Target, a DUF2141 domain-containing protein from Pseudomonas sp. TTU2014-080ASC: MGRQSYAGDVLVTVEGIQATATLYGALVNSTSGDWAQPALQVSRNEGETLHFADVPAGEYAIQVFQDLNGNAELDQSRRGVPLEPVGFSGNPSLFNGKPSADKARFEHGSADTQVSIRLRQPKKRN

Starting binder, a nanobody numbered sequentially along its chain: EVQLVESGGGLVQAGGSLRLFCAASGFTLSNDATAWLRQAPGKRREWVALINPEGKTYYADSVKDRFTISRDNAKNTVSLQMNSLKPEDTAIYFCARAKGITKQLWGQGTQVTVSS

Computed backbone of the complex, before any changes:
Amino acid sequence: MGRQSYAGDVLVTVEGIQATATLYGALVNSTSGDWAQPALQVSRNEGETLHFADVPAGEYAIQVFQDLNGNAELDQSRRGVPLEPVGFSGNPSLFNGKPSADKARFEHGSADTQVSIRLRQPKKRN
Amino acid sequence: EVQLVESGGGLVQAGGSLRLFCAASGFTLSNDATAWLRQAPGKRREWVALINPEGKTYYADSVKDRFTISRDNAKNTVSLQMNSLKPEDTAIYFCARAKGITKQLWGQGTQVTVSS
């Protein structure tokens, strides 16, 4: 041991899927607490898993959504309320709305990391 | 029409310094967070530094205290001052901003090579 060049994968299992739609996930550093930063990796899948390859050791956060209308973006109301299923690493409380990235923080070492994320379904509107 | 263009890369000896620049056209840099990322040969890109609209800065542990990100609003540029360079800092360096959760605006990258 002693080499720092090894990087494992981050493997995400998404629970609570109720509709067939593309999953998207964005991996970001958790240091700033902001989601509004360039993602380190973006992953998409038609199934229930997401894969981020060769992630260096560090602290990260992941947000996921199902893209119900095929526009590859998370649809939101004027007040910023998600109109599509969303989830965050660590499964933080969503009582007060979207958590900051540091509330979704997880640690990743040199080996593969498994992350389970539960989708929150949007309330019906219009 | 919107672009990010990196410059300032080159070959430098270990222990040396280099300054990278990222120039934006078609939009105002200070309205969004700007990040520097890097990609070494055969590896995935990793984040390096971030400056948010308010001017707060954040760094990866591997570069903390050696690299400094800053923004010049008058020139619409972000720069990365890199001191005490190590061979493991060898990579293509990109500046980037988010265009949404799944989309990013990237520059073409600038090569930094640190020889021992």
């Amino acid at each position: 041991m002693g080499r720092q060049s090894y990087a494992g994968d981050v493997l995400v299992t998404v629970e609570g899927i109720q509709a067939t739609a593309t999953l998207y996930g964005a991996l970001v550093n958790s240091t700033s607490g902001d989601w509004a930063q360039p993602a380190l990796q973006v992953s998409r899948n038609e199934g229930e898993t997401l894969h981020f390859a060769d992630v260096p050791a560090g602290e990260y956060a992941i947000q996921v959504f199902q893209d119900l209308n095929g526009n590859a973006e998370l649809d939101q109301s004027r007040r910023g309320v998600p109109l599509e299923p969303v989830g965050f690493s660590g499964n933080p409380s969503l009582f007060n709305g979207k958590p900051s990235a540091d509330k979704a923080r997880f640690e990743h070492g040199s080996a593969d990391t498994q992350v389970s994320i539960r989708l929150r379904q949007p309330k019906k509107r219009n | 029409e919107v672009q990010l263009v990196e410059s300032g890369g080159g070959l430098v000896q270990a222990g040396g310094s280099l300054r990278l620049f990222c120039a934006a056209s078609g939009f105002t840099l200070s309205n969004d967070a700007t990040a520097w990322l890097r990609q070494a040969p055969g590896k995935r890109r990793e984040w390096v530094a971030l400056i948010n609209p308010e001017g707060k800065t954040y760094y990866a542990d591997s570069v903390k205290d050696r690299f400094t990100i800053s923004r010049d609003n008058a020139k619409n540029t972000v720069s990365l001052q890199m001191n005490s360079l190590k061979p493991e800092d060898t990579a293509i360096y990109f500046c980037a901003r988010a265009k949404g959760i799944t989309k990013q605006l990237w520059g073409q990258g600038t090569q930094v090579t640190v020889s021992s």

The site combines a target loop, Thr31 to Ala39, with a neighboring patch that includes Tyr24, Val42, Gln63, Phe65 and Leu74. All three binder CDRs meet the loop, and CDR3 also covers the patch. Every structure and outcome here is computed, not measured.

Each trial mutates the incumbent, the best design so far, and its mutations carry forward only if they improve on it. Mutated residues are always the binder's, and the residues they touch are the target's.

## Trial 1

Glycine 100, grazing Glu73, goes to lysine, and isoleucine 101, packed against Gln63, Phe65 and Leu74, to methionine. Due to these mutations, the predicted interaction is undermined. Lys100 forms a salt bridge with Glu73, while Met101 trades Leu74 for Tyr24, Gly25 and Ala26. The binder's Thr102 loses Val42, so disturbed packing may outweigh the new charge pair.

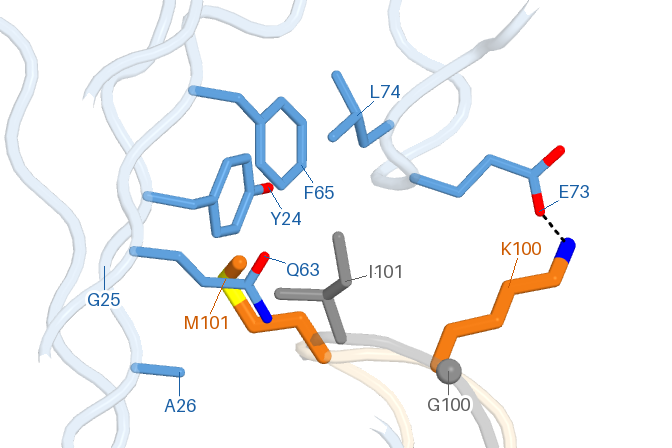
Isoleucine 101 to methionine and glycine 100 to lysine near Phe65 and Glu73, with old side chains gray, new ones orange and target residues blue. In every panel, a dashed line is a polar contact in that particular model; the text counts only contacts that most of the models share.

## Trial 2

Tyrosine 58, resting on Thr31 and Ser32, goes to histidine, and alanine 98, against Gln37, to leucine. The substitutions sharply reduce predicted affinity. No reliable complex emerges; histidine may cover too little surface, or leucine may crowd the loop.

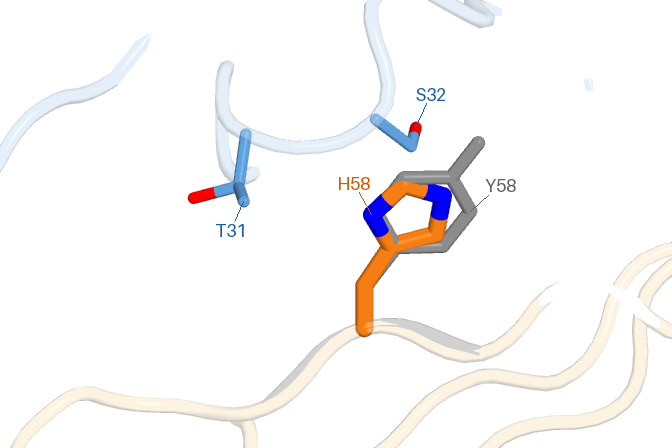
Tyrosine 58 to histidine beside Thr31 and Ser32, overlaid on the earlier pose.

## Trial 3

Arginine 97, grazing Pro38, goes to lysine, and glycine 100, grazing Glu73, to threonine. In a word, the prediction is better, making this the incumbent. Both contacts remain marginal and do not explain the gain. Elsewhere, the binder's Arg44 gains a hydrogen bond to the target's Ala53 backbone, and its Ala98 eases off Gln37.

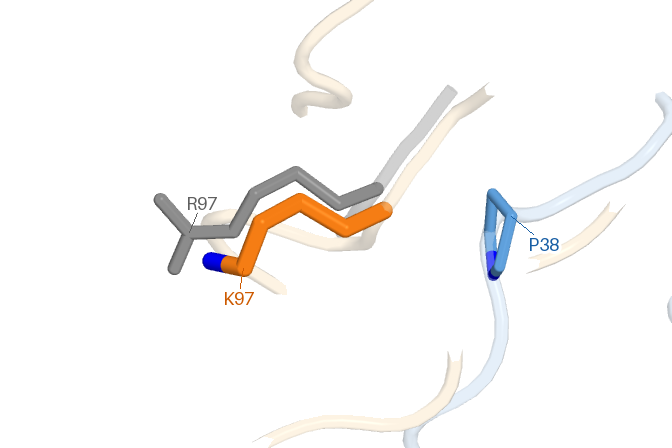
Arginine 97 to lysine beside Pro38.

## Trial 4

Alanine 98, brushing Ala36 through Pro38, goes to methionine, and threonine 100, grazing Glu73, to lysine. Glutamine 104, which packs on Pro38 and Ala39 and hydrogen-bonds to the Ala39 backbone, goes to valine. With these mutations, the modelled interaction is badly undermined. The binder finds no dependable placement, perhaps because valine's side chain cannot supply that bond.

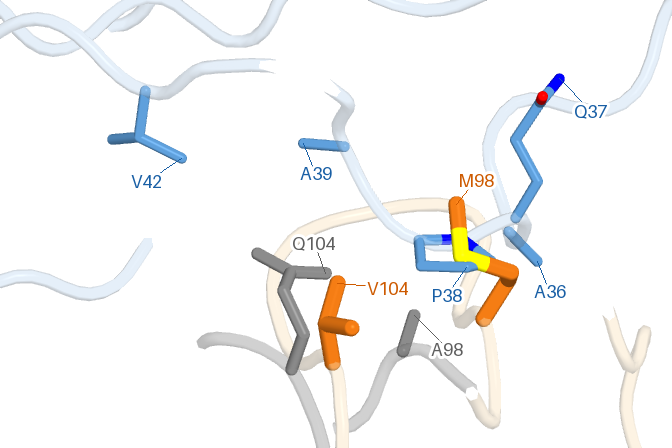
Glutamine 104 to valine and alanine 98 to methionine along Ala36 to Ala39, overlaid on the earlier pose.

## Trial 5

Leucine 50, against Gln37, and glutamine 104, bonded to Ala39, both go to methionine. The substitutions greatly reduce expected affinity. The complex is again unresolved. Methionine approximates glutamine's length but lacks its amide, which may matter, though position 50 could be responsible.

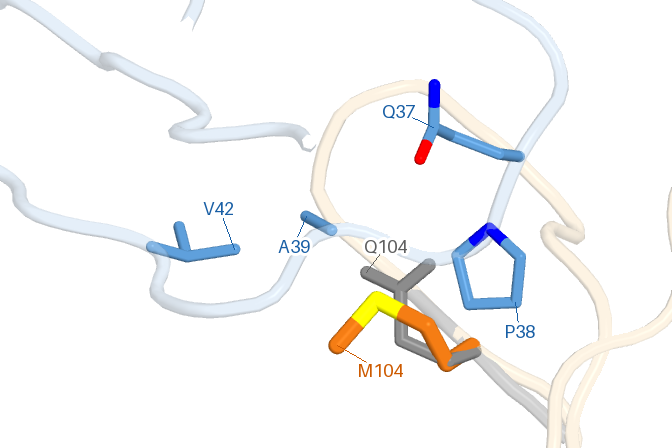
Glutamine 104 to methionine near Pro38 and Ala39.

## Trial 6

Leucine 50, against Gln37, goes to asparagine, and isoleucine 101, on Gln63, Phe65 and Leu74, to tyrosine. Summed up, the prediction is far worse. No convincing arrangement appears. Asparagine gives up nonpolar surface, while tyrosine may be too large for the patch.

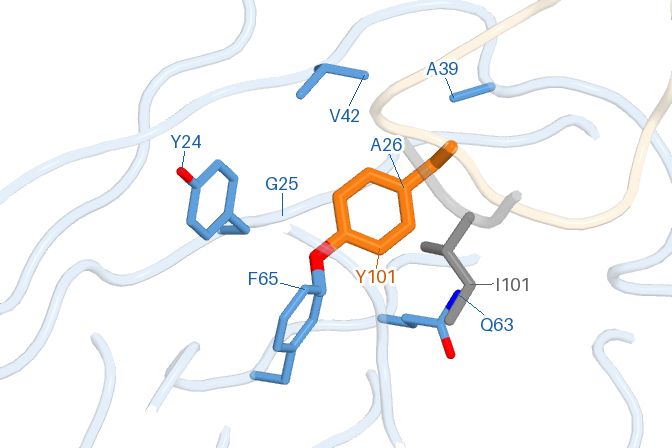
Isoleucine 101 to tyrosine near Tyr24, Gln63 and Phe65.

## Trial 7

Glycine 55, with no lasting contact, goes to aspartate, and alanine 98, brushing Ala36 through Pro38, to arginine. Due to this pair, the predicted interaction is reinforced, and the variant becomes the incumbent. Arg98 packs along Ala36 and Gln37 and hydrogen-bonds to the Trp35 backbone, despite the like charge of the target's nearby Lys98. Asp55 stays unengaged, so arginine's reach and polar tip are the likelier explanation.

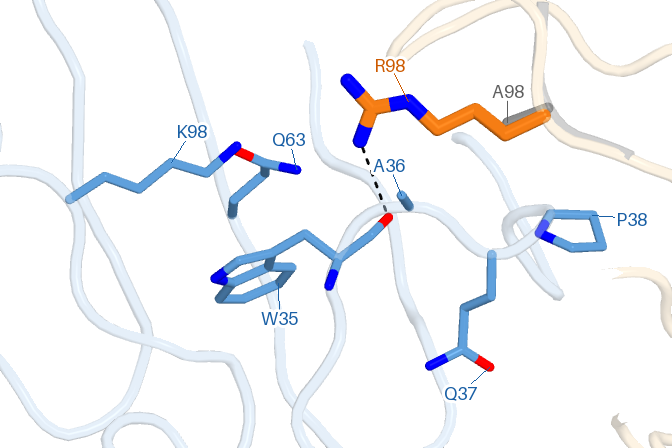
Alanine 98 to arginine near the target's Trp35, Ala36, Gln37 and Lys98.

## Trial 8

Alanine 96, against Pro38, goes to phenylalanine, and isoleucine 101, on the Phe65 patch, to proline. The substitutions steeply reduce predicted affinity. The model cannot place the binder confidently. A ring may not fit where a methyl meets Pro38, and proline may distort CDR3.

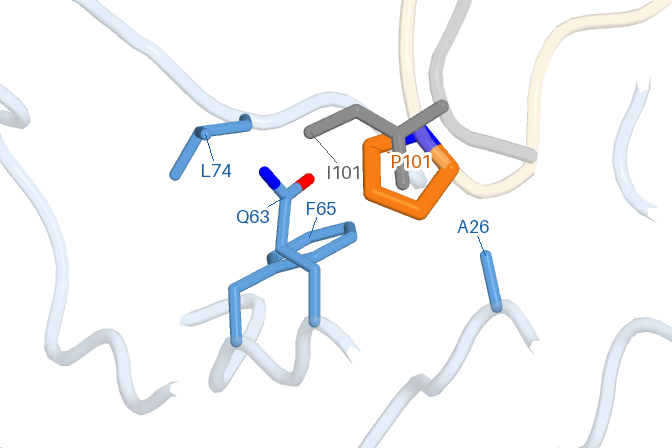
Isoleucine 101 to proline near Gln63, Phe65 and Leu74.

## Trial 9

Alanine 35, against Pro38, goes to phenylalanine, and leucine 50, against Gln37, to threonine. In short, the prediction is much worse. No trustworthy complex forms. A rigid ring may crowd Pro38, or threonine may fall short of Gln37.

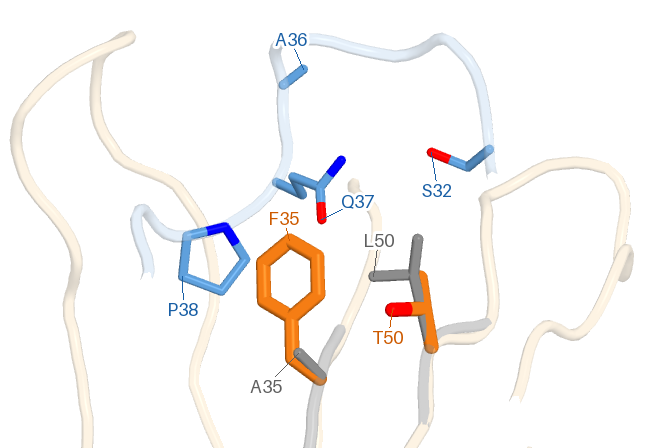
Alanine 35 to phenylalanine and leucine 50 to threonine near Gln37 and Pro38, overlaid on the earlier pose.

## Trial 10

Aspartate 55, without a steady partner, returns to glycine, and arginine 98, lying along Trp35 through Gln37, goes to serine. Due to these mutations, the computed interaction is undermined. Ser98 only skims the loop, and the binder's Arg44 loses its salt bridge to Asp54. This supports a role for Arg98, although position 55 again changes alongside it.

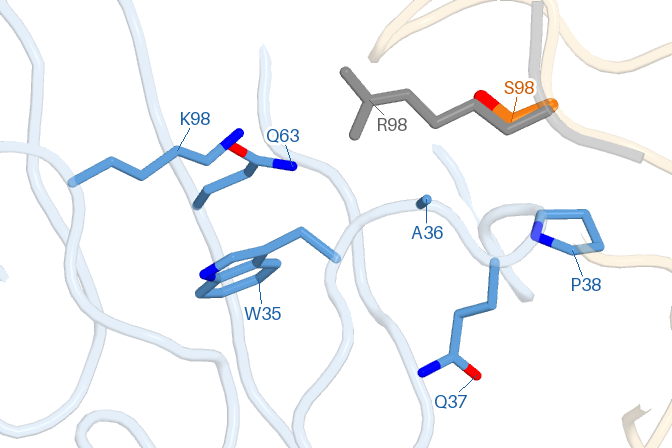
Arginine 98 to serine near Trp35, Ala36 and Gln37.

## Trial 11

Alanine 35, against Pro38, goes to methionine; leucine 50, against Gln37, to tyrosine; and tyrosine 58, on Thr31 and Ser32, to phenylalanine. The substitutions enhance predicted affinity, giving a new incumbent.

Met35 spans Gln37, Pro38 and Leu40. Tyr50 packs on Ser32, Asp34 and Gln37, hydrogen-bonding to Asp34 and the Gln37 backbone. Phe58 keeps the old contacts, and the binder's Ala33 and Pro53 now meet Ala36. Fuller coverage of the loop probably helps, though no mutation can be credited alone.

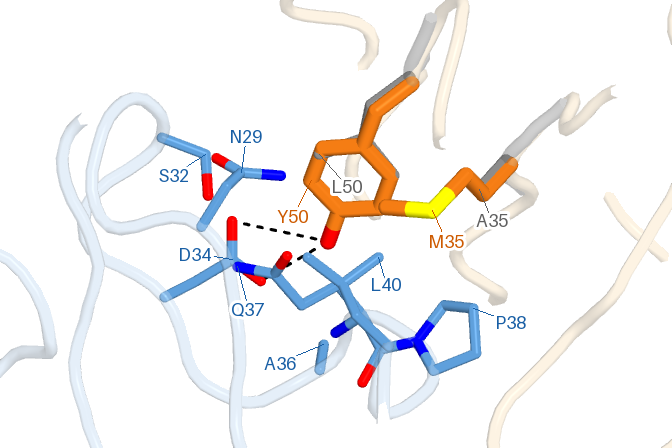
Leucine 50 to tyrosine and alanine 35 to methionine near Asp34, Gln37, Pro38 and Leu40.

## Trial 12

Alanine 33, against Ala36, and lysine 103, with no steady contact, both go to valine. Put briefly, the prediction is far worse. The binder has no reliable position. Branching at 33 may crowd Ala36, or Lys103 may matter indirectly.

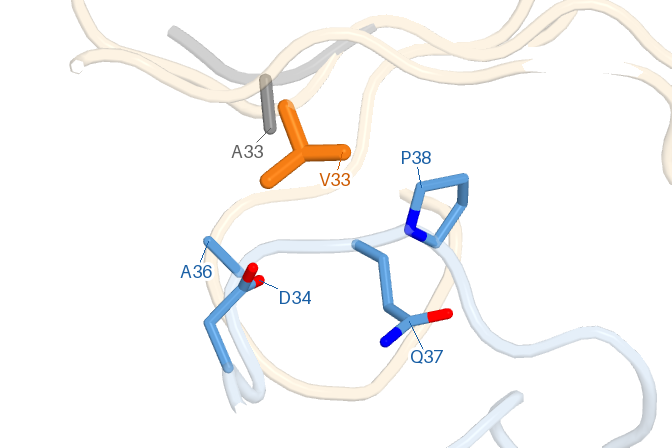
Alanine 33 to valine beside Ala36, overlaid on the earlier pose.

## Trial 13

Alanine 33, against Ala36, goes to serine, and phenylalanine 58, on Thr31 and Ser32, returns to tyrosine. With these mutations, the predicted interaction is essentially undisturbed, and the incumbent stays. Ser33 adds a hydrogen bond to the Ala36 backbone, and Tyr58 keeps the same partners. The bond may merely repay the cost of taking a hydroxyl out of water.

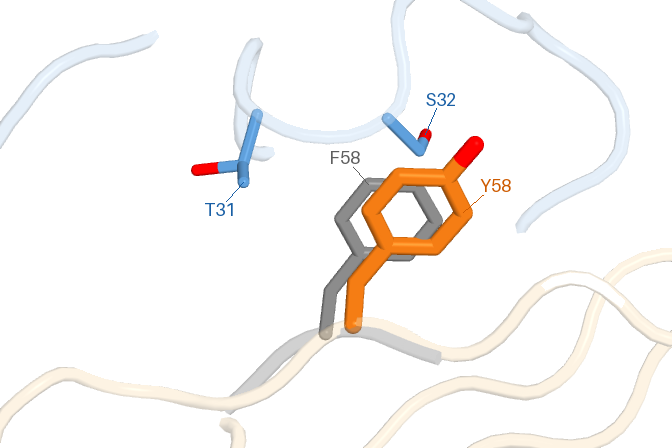
Phenylalanine 58 to tyrosine beside Thr31 and Ser32.

## Trial 14

Phenylalanine 58, on Thr31 and Ser32, goes to leucine, and isoleucine 101, on Gln63, Phe65 and Leu74, to phenylalanine. The substitutions greatly reduce predicted affinity. Leu58 retains its partners, Phe101 adds Tyr24 through Ala26 and Val64, and the binder's Thr100 and Thr102 bond to Glu73. However, its Tyr50 loses packing on Asp34 and the Gln37 bond. The larger side chain at 101 may lever the binder off the loop.

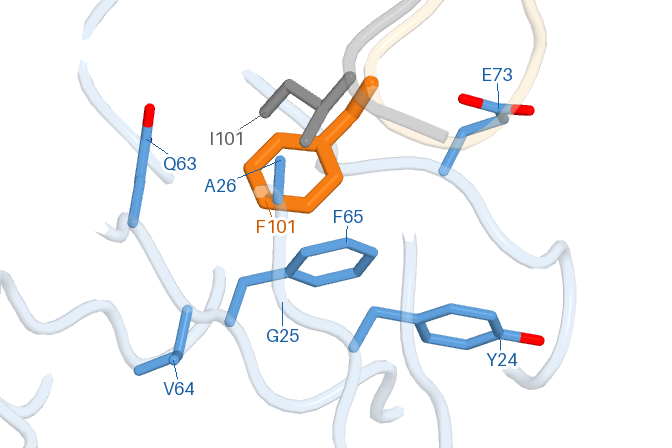
Isoleucine 101 to phenylalanine near Tyr24, Gln63 and Phe65.

## Trial 15

Tyrosine 50, bonded to Asp34 and Gln37, returns to leucine, and arginine 98, bonded to Trp35, goes to serine. Summed up, the prediction is much worse. No credible complex remains. Each replacement has appeared in a well-defined complex, so losing both polar anchors together may be the problem.

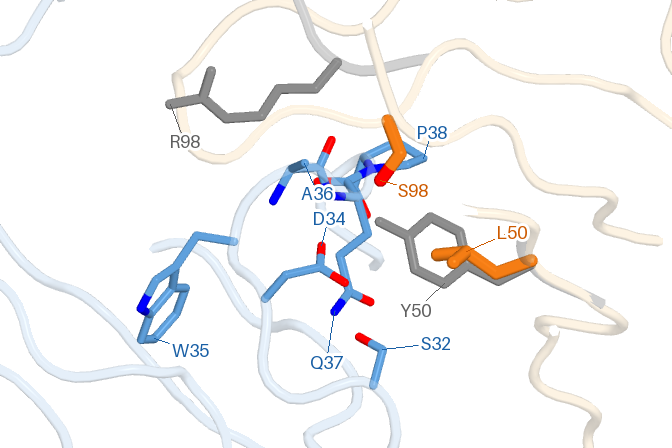
Tyrosine 50 to leucine and arginine 98 to serine along Ser32 to Pro38, overlaid on the earlier pose.

## Trial 16

Arginine 98, bonded to Trp35, goes to phenylalanine, and glutamine 104, bonded to Ala39, to isoleucine. Due to this pair, the modelled interaction is severely undermined. The binder's placement becomes uncertain, plausibly because neither new side chain can hydrogen-bond to the target backbone.

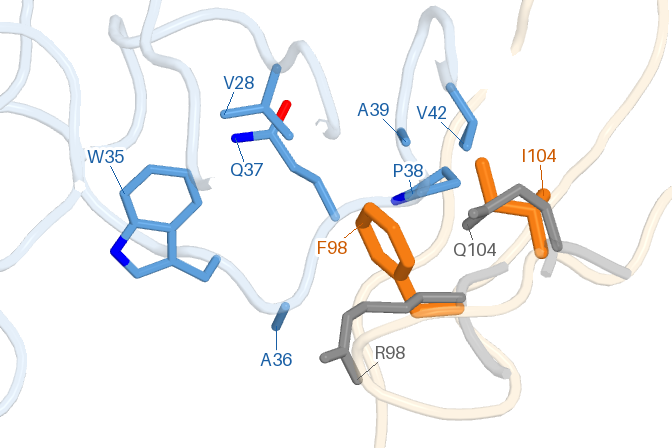
Arginine 98 to phenylalanine and glutamine 104 to isoleucine along Trp35 to Ala39, overlaid on the earlier pose.

## Trial 17

Tyrosine 50, on Ser32, Asp34 and Gln37, goes to valine, and lysine 103, without a steady partner, to alanine. The substitutions sharply reduce expected affinity. Val50 only grazes Asn29, and Ala103 remains unengaged. The binder's Ala33 and Pro53 leave Ala36, and its Arg98 loses the Trp35 bond, suggesting that Tyr50 steadies neighboring contacts.

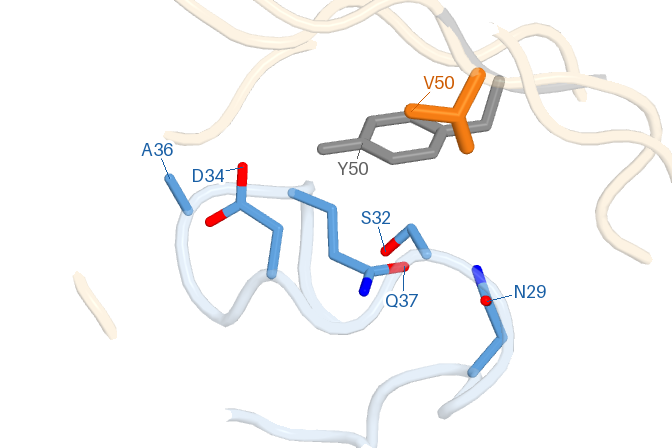
Tyrosine 50 to valine near Asn29, Asp34 and Gln37.

## Trial 18

Methionine 35, on Gln37, Pro38 and Leu40, returns to alanine. Threonine 102, packed on Tyr24, Val42 and Phe65 and bonded to the Ala72 backbone, goes to serine. In short, the prediction is far worse. Ala35 reaches only Pro38, and Ser102 keeps the bond but loses Val42. The lost packing apparently outweighs new hydrogen bonds from the binder's Arg45 to the Leu40 backbone and its Arg98 to Gln63.

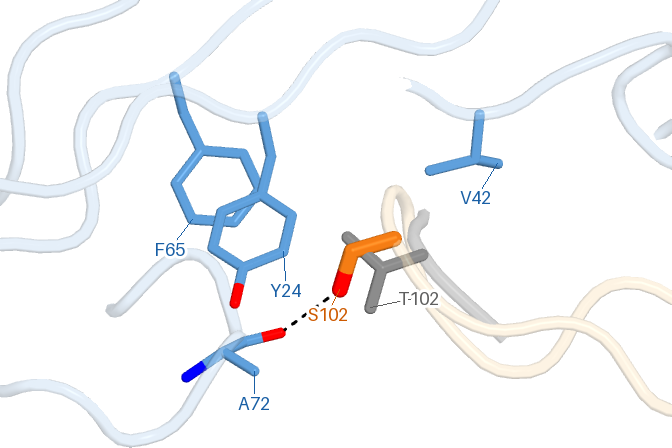
Threonine 102 to serine near Tyr24, Val42, Phe65 and Ala72.

## The resulting design

The best design comes from trial 11 and carries Met35, Tyr50, Asp55, Phe58, Lys97, Arg98 and Thr100. It is predicted to bind far better than the start, with a confidently modelled interface.

Its sequence: EVQLVESGGGLVQAGGSLRLFCAASGFTLSNDATMWLRQAPGKRREWVAYINPEDKTFYADSVKDRFTISRDNAKNTVSLQMNSLKPEDTAIYFCAKRKTITKQLWGQGTQVTVSS

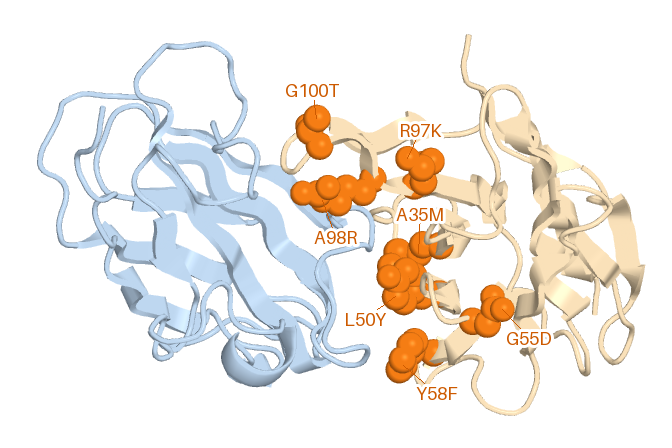
The whole final complex, with the target pale blue, the binder pale orange and side chains that differ from the start as orange spheres.

## What this target wants

Along the target loop, the predictions favor side chains that both pack and hydrogen-bond: the binder's Tyr50 at Asp34 and Gln37, Arg98 at Trp35, and Gln104 at Ala39. Around these anchors they favor flexible methionine at binder position 35, phenylalanine or tyrosine at 58, and small residues at 33 and 96. On the Phe65 patch, they favor the binder's compact, branched Ile101 and Thr102, while its framework Arg44 and Trp47 add contacts with Asp54 and Asn29, respectively.

The predictions disfavor large nonpolar residues at binder positions 98 and 104, shrinking Tyr50, rings at 35 or 96, and every replacement tried for Ile101. Since mutations always come in groups, each preference is an inference. Extra contacts alone do not ensure a better prediction, especially when existing anchors loosen.